User: What surface of the target does this nanobody cover? The target is a methyltransferase domain-containing protein from Paenibacillus.

Target sequence: MELNLAKQAHHFPEVQTFISEAYRVLKPGGRLQLIDNVVPEDAALGRFYNEVEKLRDPSHVRALPKSEWIQRLEHSGFRLEALICLAKPFEFASWCERAGLTQLERERVEAAFRQAPQASRDFFSIREEGGKLIGFTGEAAYLEAAKVRLDS

Starting nanobody: QVQLVESGGGLVQAGGSLRLACIASGRTFRDYNMAWFRQAPGKEREFVAAIEKDGGDTYYGESVKGRFTISRDNAKNTVYLQMNRLKPEDTAVYFCAANKDFGFGLVTGKVPYFWGQGTQVTVSS

The predicted pose of the binder on its target:
């Protein structure tokens, strides 16, 4: 049996509860598979990403660093079997359009990127043209974790 | 349910560019997430890039980040891979793949993907 979670975990207020419930309902030999946006291990970079996502999407709670995903999965009893890092470019206009932003809300998001610290500008490859944000690149991770079958 | 044919491979010098195309036959192309994988001799198959069926979100392996661009044209049932600043390490057979289920199959190739026959890309130094 497999549980598949795509692009939803960053909306969960109690991510550990979700992971624990996934472990409980899986049969031995079952797997949890998820893909979601992740943040860098550097706290300031992670905070920047989570702040701009919250401005763009009020339902955003928190994207986790990879190390925290590993810790929480194993805390619930999973064995991590795969972690694959992915580059995820965002085209700013479509990114805002999908969130249904008003012009004022879009301007607030643009201002946050323009005020980004240099480390964030470098890490996220923030691109601007004529003072307008055109894109940036974040990270996603695919994780696969197993409820190990106990042989005796 | 879908047949995939890759084209555009060939021999190119390091620093050069190639554009791969993958044409899908069969119905429901728009219902498939599309991906490119590659396999060099003696190595395991490696995820290169993917594009979702909905919204068109794209994902790239770290080794091709910033150099490769995946795109799709649903009217032509075609997915493309634009490969720039090619390196000898990019030498491989490139495979187009399709899957309706995002998640697990997107980056592992372990679920039932529909696979093309592959096209050879050779990058000379």
């Amino acid at each position: 049996m497999e549980l598949n979670l795509a692009k939803q975990a960053h909306h969960f207020p109690e991510v550990q509860t979700f992971i624990s419930e996934a472990y409980r309902v899986l049969k031995p030999g079952g797997r949890l598979q998820l893909i979601d946006n992740v943040v860098p291990e550097d706290a300031a970079l992670g905070r920047f990403y989570n702040e701009v996502e919250k401005l763009r999407d009020p339902s955003h709670v928190r994207a986790l660093p990879k190390s925290e995903w590993i810790q929480r999965l194993e805390h619930s009893g999973f064995r991590l079997e795969a972690l694959i890092c992915l580059a995820k470019p965002f085209e700013f206009a479509s990114w805002c359009e999908r969130a249904g932003l008003t012009q004022l809300e879009r301007e607030r998001v643009e201002a946050a990127f323009r005020q980004a610290p240099q480390a964030s500008r470098d890490f996220f490859s923030i691109r601007e043209e004529g003072g307008k944000l055109i894109g940036f690149t974040g990270e996603a991770a695919y994780l696969e974790a197993a409820k190990v079958r106990l042989d005796s | 349910q879908v047949q995939l044919v890759e084209s555009g491979g060939g021999l190119v010098q390091a620093g050069g560019s190639l554009r791969l195309a993958c044409i899908a036959s069969g119905r429901t192309f728009r219902d498939y997430n599309m991906a490119w994988f590659r396999q060099a001799p003696g190595k395991e198959r490696e995820f290169v890039a993917a594009i979702e069926k909905d919204g068109g979100d794209t994902y790239y392996g770290e080794s091709v980040k910033g150099r490769f661009t995946i795109s799709r044209d649903n009217a032509k049932n075609t997915v493309y891979l634009q490969m720039n600043r090619l390196k000898p390490e990019d030498t491989a057979v490139y495979f187009c793949a399709a899957n309706k289920d995002f998640g697990f199959g997107l980056v592992t190739g372990k679920v039932p993907y529909f696979w093309g026959q592959g096209t050879q890309v050779t990058v000379s130094s």

Model: It covers mostly β-strands, where the target's hydrophobic I35, I84, L86 and Y142 lie beside polar Q33 and basic K7, K88 and R98. The binder's CDR3 lies over the hydrophobic part, while its CDR2 reaches the basic residues through E52 and D57. Numbering runs sequentially along each chain, without an antibody scheme. Nothing here is measured in a lab: both the structures and the calls on each effect are computed.

User: Each step is compared with the incumbent, the best design so far. What do T108L and V111Y do in the binder's CDR3?

Model: They are predicted to weaken binding greatly. T108 originally rests against the target's Y142, while V111 has no lasting contact. The variant cannot be placed reliably, so its contacts offer no explanation.

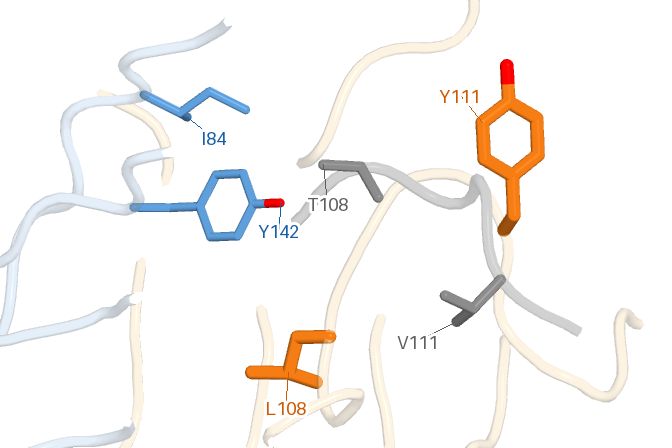
T108L and V111Y are overlaid on the earlier pose near I84 and Y142, with old side chains gray, new ones orange and target residues blue. In every panel, a dashed line is a polar contact in that particular model; the description keeps to bonds found in a majority of the models.

User: How about G55E in CDR2, with F104Q and V111Y?

Model: Predicted affinity decreases sharply. In the incumbent, G55 grazes the target's R98, and F104 lies against its Q33 and Y142. Again no trustworthy pose emerges, so no single substitution can be blamed.

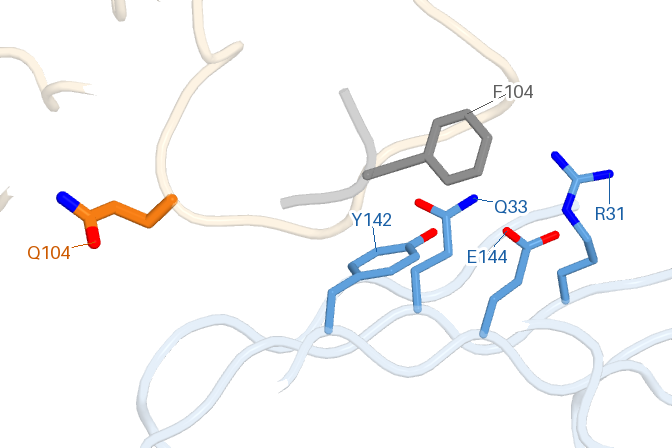
F104Q is overlaid on the earlier pose near the target's R31, Q33, Y142 and E144.

User: And F104Q with its neighbor G103I?

Model: This is a better predicted binder and becomes the incumbent. Q104 keeps the Y142 contact, adds the target's L34 and I35, and hydrogen-bonds to the backbone of its L5 and Q33. An amide can satisfy backbone groups as phenylalanine cannot, which may explain the gain. I103, like the glycine before it, touches the target only lightly, and the binder's Y59 now reaches I35. F104Q also appears in the previous step, so its company evidently matters.

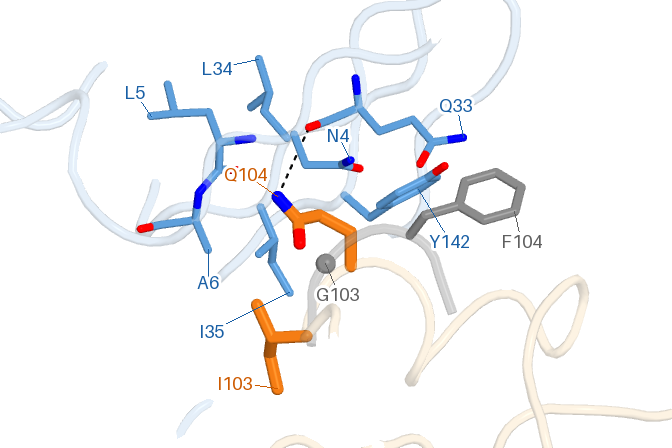
F104Q and G103I are shown with the target's L5, Q33, L34, I35 and Y142.

User: What follows from Q104T, V107T and K110Y, all in CDR3?

Model: The variant is predicted to bind more weakly, and its pose shifts. The shorter T104 loses both backbone hydrogen bonds. T107 gives up valine's contact with the target's L86 but hydrogen-bonds to its E144, while Y110 forfeits lysine's salt bridge to that glutamate. New Y142 contacts from the binder's G105 and L106 apparently do not compensate.

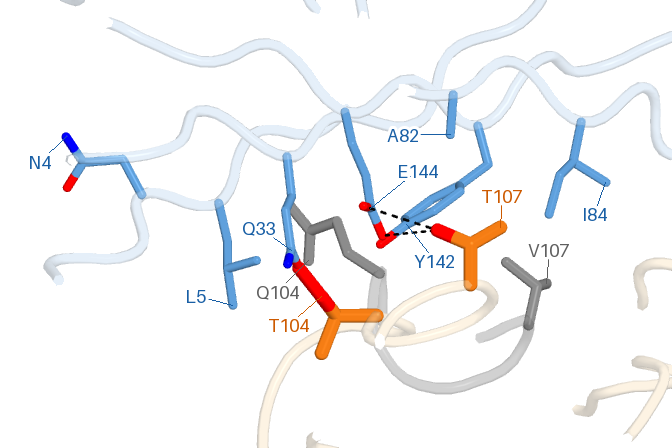
Q104T and V107T are shown with the target's L5, Q33, I84, Y142 and E144.

User: What about V107L and T108V?

Model: They make a poorer predicted binder. V107 touches both I84 and L86 of the target, whereas leucine keeps only L86. V108 meets Y142 just as threonine does. Valine's compact branching may fit position 107 better, though the lost hydroxyl at 108 could also matter.

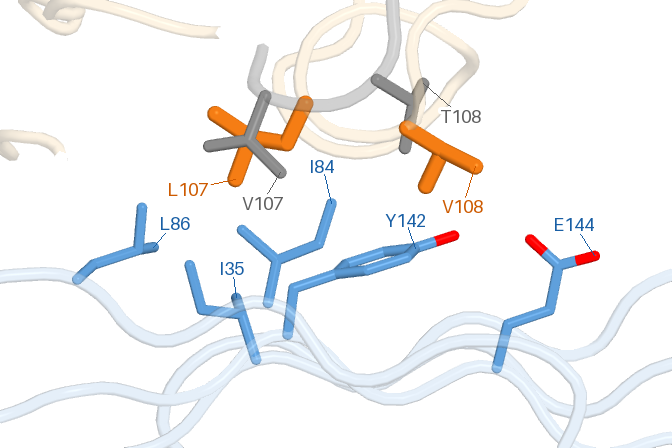
V107L and T108V are shown with the target's I84, L86 and Y142.

User: Staying in CDR3, what do G105N, V111Y and P112V do?

Model: Predicted affinity increases, and all three are carried forward. None of the old residues holds a steady contact, and of the new ones only N105 even brushes the target, at N4 and Q33. The contacts do not explain the gain, though replacing a glycine and a proline could change the loop's preferred shape.

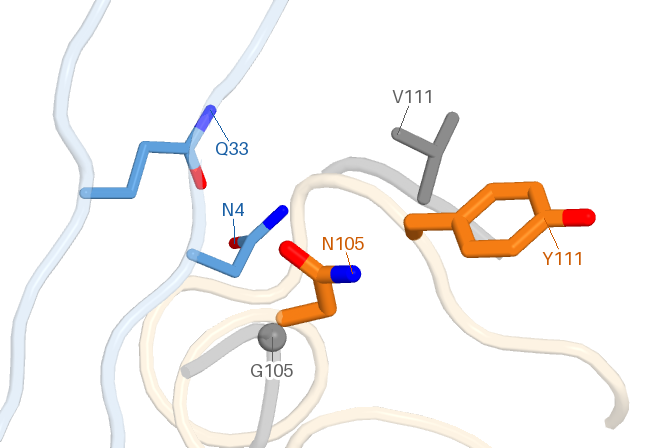
G105N and V111Y are shown with the target's N4 and Q33.

User: What happens with D57S in CDR2 and T108F in CDR3?

Model: The design is predicted to bind far more weakly. D57 forms salt bridges with the target's K7, K88 and R98, while neutral serine only skims the two lysines. F108 extends beyond Y142 to the target's A82 and I84. The lost charge pairing is a plausible cause, but the bulky ring may contribute.

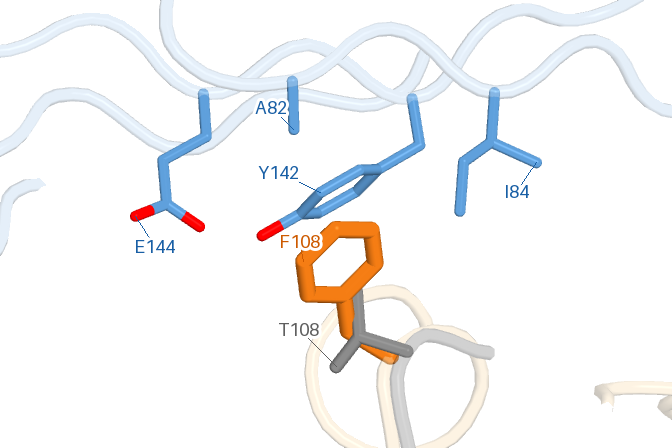
T108F is shown with the target's A82, I84, Y142 and E144.

User: And Y59N in CDR2, with N105Q?

Model: That is a much poorer predicted binder, with no dependable pose. The incumbent's Y59 spreads across the target's I35, L86, K88 and A140, whereas N105 makes only glancing contact. A small polar asparagine probably cannot cover what the ring covers.

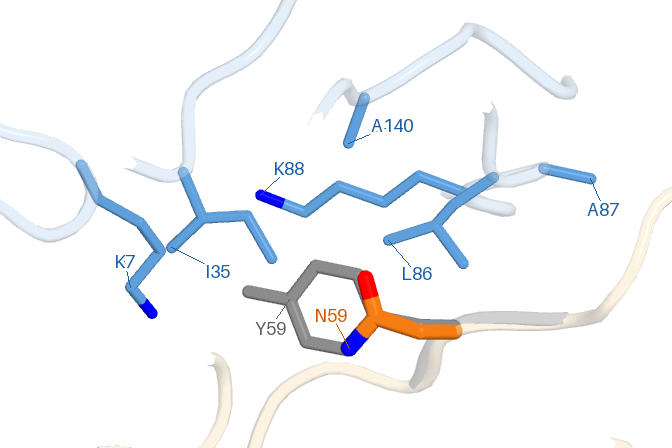
Y59N is overlaid on the earlier pose near the target's I35, L86, K88 and A140.

User: How do two arginines fare, T58R and N105R?

Model: Predicted affinity is essentially unchanged, so the incumbent stays. Position 58 in CDR2 grazes the target's A87, K88 and P89 with either side chain. R105 gains a salt bridge to the target's E2, and Q104 a hydrogen bond to its N4. The binder's E62 also comes near the target's like-charged E139, which may offset those gains.

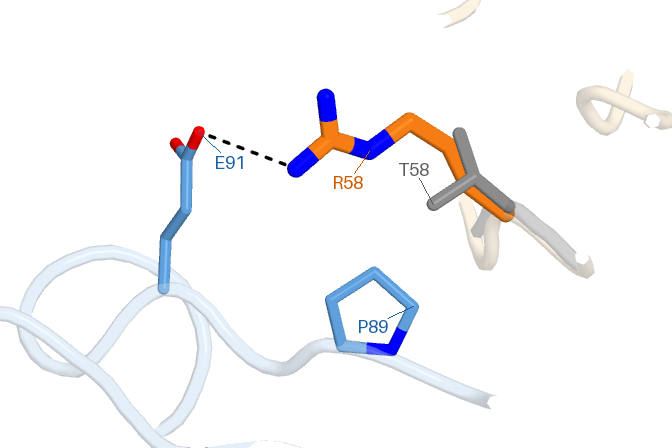
T58R is shown with the target's P89 and E91.

User: What about D57N together with F102L and N105I in CDR3?

Model: These are predicted to weaken binding. N57 still leans on the target's K88 but, lacking charge, loses all three salt bridges. Position 102 moves from the target's N4 to its K7, and I105 has no lasting contact. The pose shifts, giving I103 new contacts but costing Q104 its backbone hydrogen bonds, so either of two anchors could account for the decline.

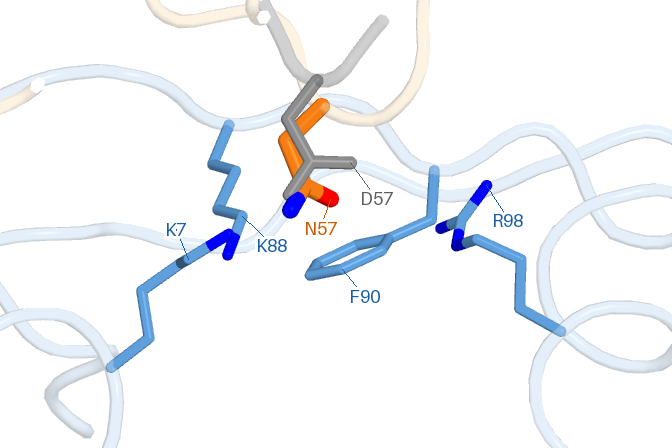
D57N is shown with the target's K7, K88, F90 and R98.

User: And three in a row, F102L, I103W and Q104Y?

Model: Predicted affinity decreases. L102 and W103 keep their predecessors' contacts with the target's N4 and I35. Y104 hydrogen-bonds to N4 and still meets I35 and Y142, but makes neither backbone bond, and the binder's Y59 loses I35. Despite small gains nearby, larger rings seem a poor trade for glutamine's bonds.

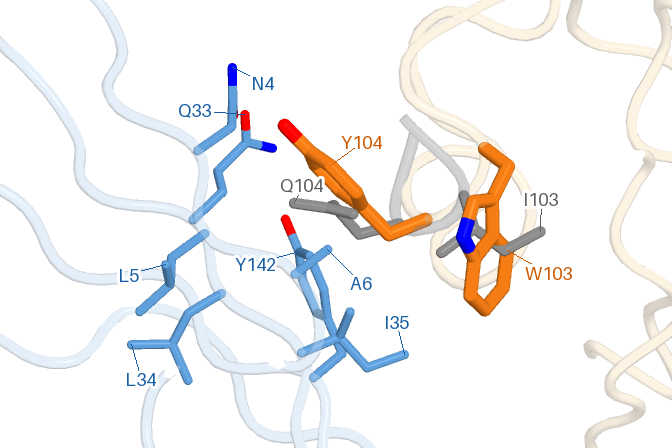
Q104Y and I103W are shown with the target's N4, L5, Q33, I35 and Y142.

User: What do Y59N and Q104W give?

Model: They give a far poorer predicted binder that cannot be positioned with confidence. Both replace well-connected residues, the ring over the target's I35 and L86 and the amide bonded to its backbone. Either change might be responsible.

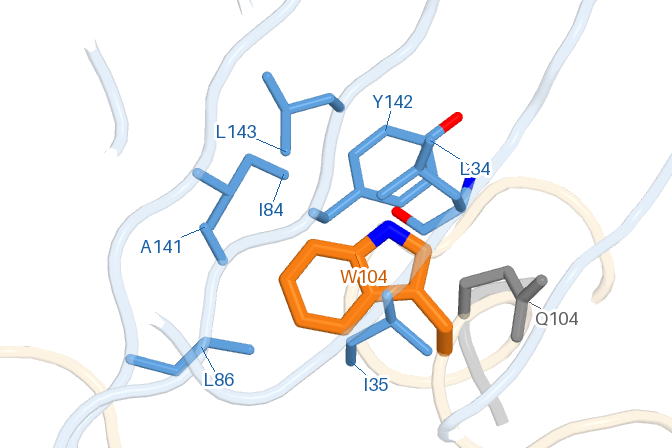
Q104W is overlaid on the earlier pose near the target's L34, I35, L86 and Y142.

User: How about Y32L in CDR1, with F102E and Q104V?

Model: This combination is predicted to bind more weakly. Position 32 has no steady contact before or after, and E102 only grazes the target's N4, where phenylalanine sits snugly. V104 retains nonpolar contact with I35 and Y142 but has no side-chain group for hydrogen bonding, again suggesting that packing alone falls short here.

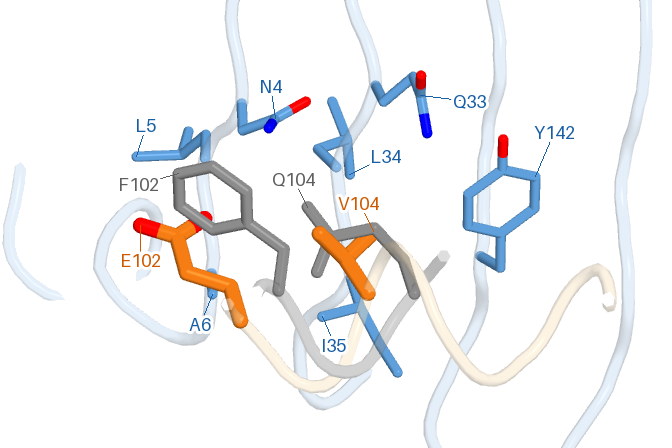
Q104V and F102E are shown with the target's N4, L34, I35 and Y142.

User: What is the effect of N105S and T108Y?

Model: Predicted affinity decreases steeply, even though contacts are added. S105 hydrogen-bonds to the target's Q33, which asparagine only brushes, and Y108 reaches A82 and I84 as well as Y142. The contacts do not explain the drop, but every design with a larger residue at 108 fares badly, hinting that bulk is unwelcome.

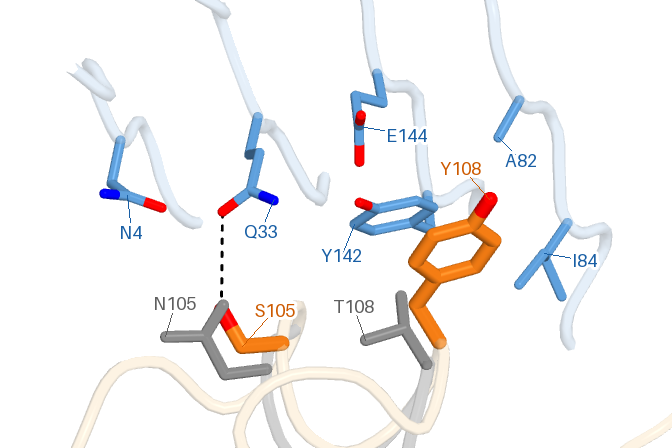
T108Y and N105S are shown with the target's Q33, A82, I84 and Y142.

User: And G55E in CDR2 with G109P in CDR3?

Model: The pair is predicted to strengthen binding and joins the incumbent. Neither new residue touches the target steadily, and glycine's faint contact with R98 disappears. Elsewhere, Q104 gains a hydrogen bond to the target's N4 and N105 one to its Q33, although the binder's E62 approaches E139. Proline might stiffen CDR3, and glutamate might complement the nearby basic patch, but their effects cannot be separated.

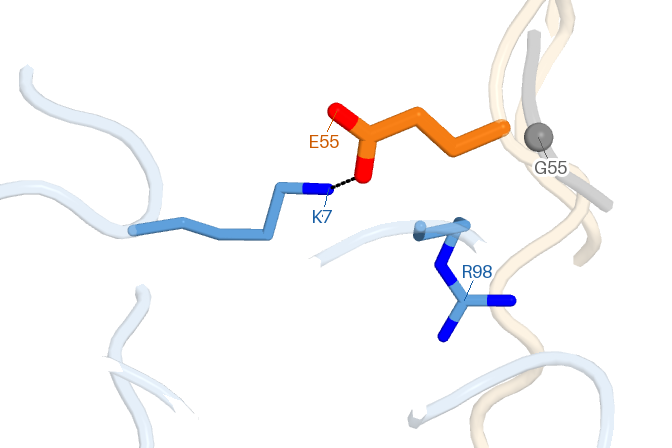
G55E is shown with the target's K7 and R98.

User: What about D57Y and Y59M in CDR2?

Model: They are predicted to weaken binding drastically, leaving no reliable pose. The acid paired with the target's K7, K88 and R98 goes, along with the ring covering its I35, L86 and A140. Losing both probably deprives CDR2 of its main hold.

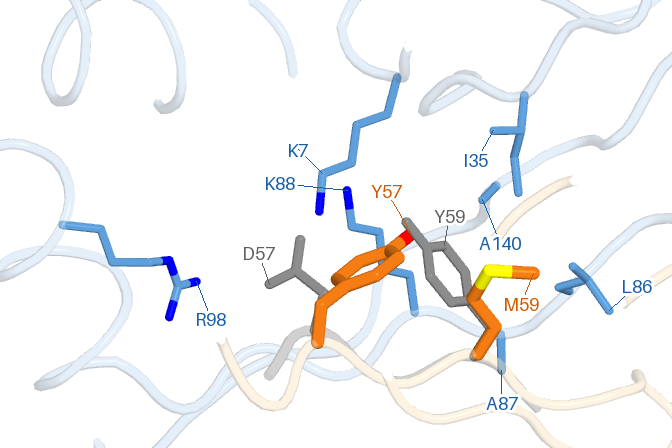
D57Y and Y59M are overlaid on the earlier pose near the target's K7, I35, L86, K88 and R98.

User: And E55Y with T58S, in the same loop?

Model: The variant is predicted to bind about as tightly as the incumbent, which stays. Position 55 remains without steady contact, and S58 skims the target's A87, K88 and P89 as threonine does. Both positions look tolerant, and the charge at 55 appears dispensable.

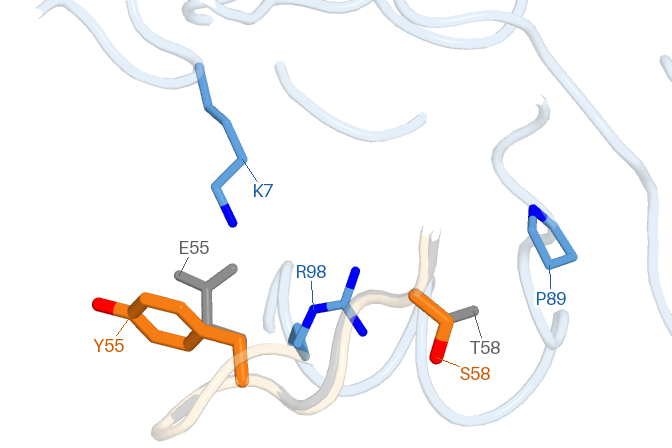
T58S and E55Y are shown with the target's K7, P89 and R98.

User: What do I103N, Q104L and V107L do?

Model: The result is a much poorer predicted binder. N103 touches the target only lightly, as isoleucine does, but L104 loses all of glutamine's contacts, and L107 again misses the target's I84. The binder's F102, N105 and T108 also lose their partners while Y111 gains a hydrogen bond to Q33, suggesting that much of CDR3 loosens.

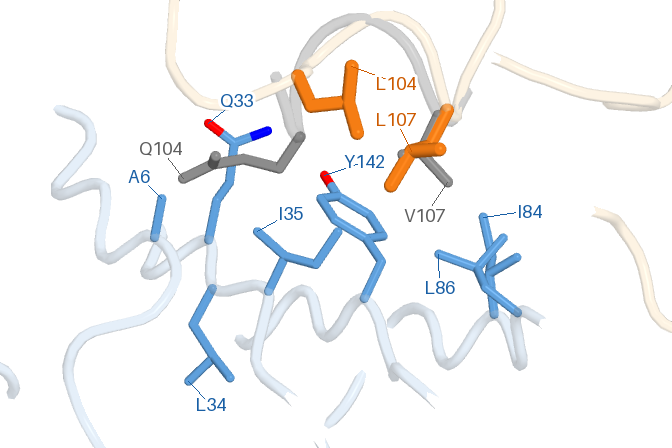
Q104L and V107L are shown with the target's Q33, I35, I84, L86 and Y142.

User: Which design comes out best, and what does this target want?

Model: The best carries G55E, G103I, F104Q, G105N, G109P, V111Y and P112V. It is predicted to bind far more tightly than the start, with a confidently modelled interface.

Final sequence: QVQLVESGGGLVQAGGSLRLACIASGRTFRDYNMAWFRQAPGKEREFVAAIEKDEGDTYYGESVKGRFTISRDNAKNTVYLQMNRLKPEDTAVYFCAANKDFIQNLVTPKYVYFWGQGTQVTVSS

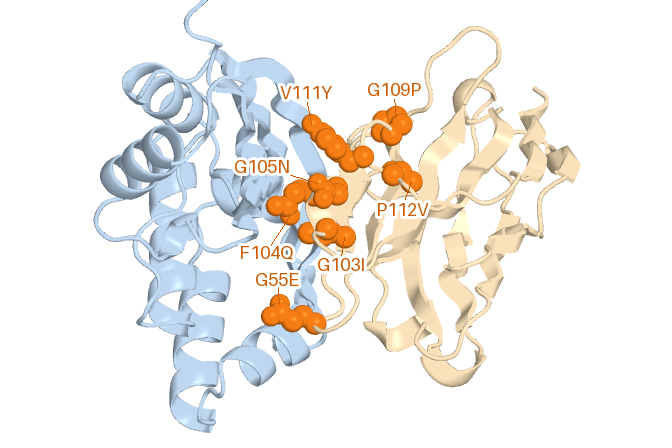
The final complex is shown with the target pale blue, the binder pale orange and the side chains that differ from the start as orange spheres.

In CDR2, the predictions favor an acid at 57 facing the target's K7, K88 and R98, supported by E52, and tyrosine at 59 covering its I35, L86, K88 and A140. Framework residues F47, Y60 and K65, never varied, hold the target's strand from L86 to P89.

In CDR3, they favor glutamine at 104, bonding to the target's N4 and the backbone of L5 and Q33, with N105 also bonding to Q33. Compact V107 and T108 suit the patch formed by I84, L86 and Y142, while K110 and Y111 engage the target's E144.

The binder's positions 55 and 58 appear to allow variety. The predictions argue against neutralizing 57, replacing the ring at 59 or the amide at 104, and enlarging 107 or 108, even when that adds contacts. Because substitutions always come in groups, each of these preferences is an inference.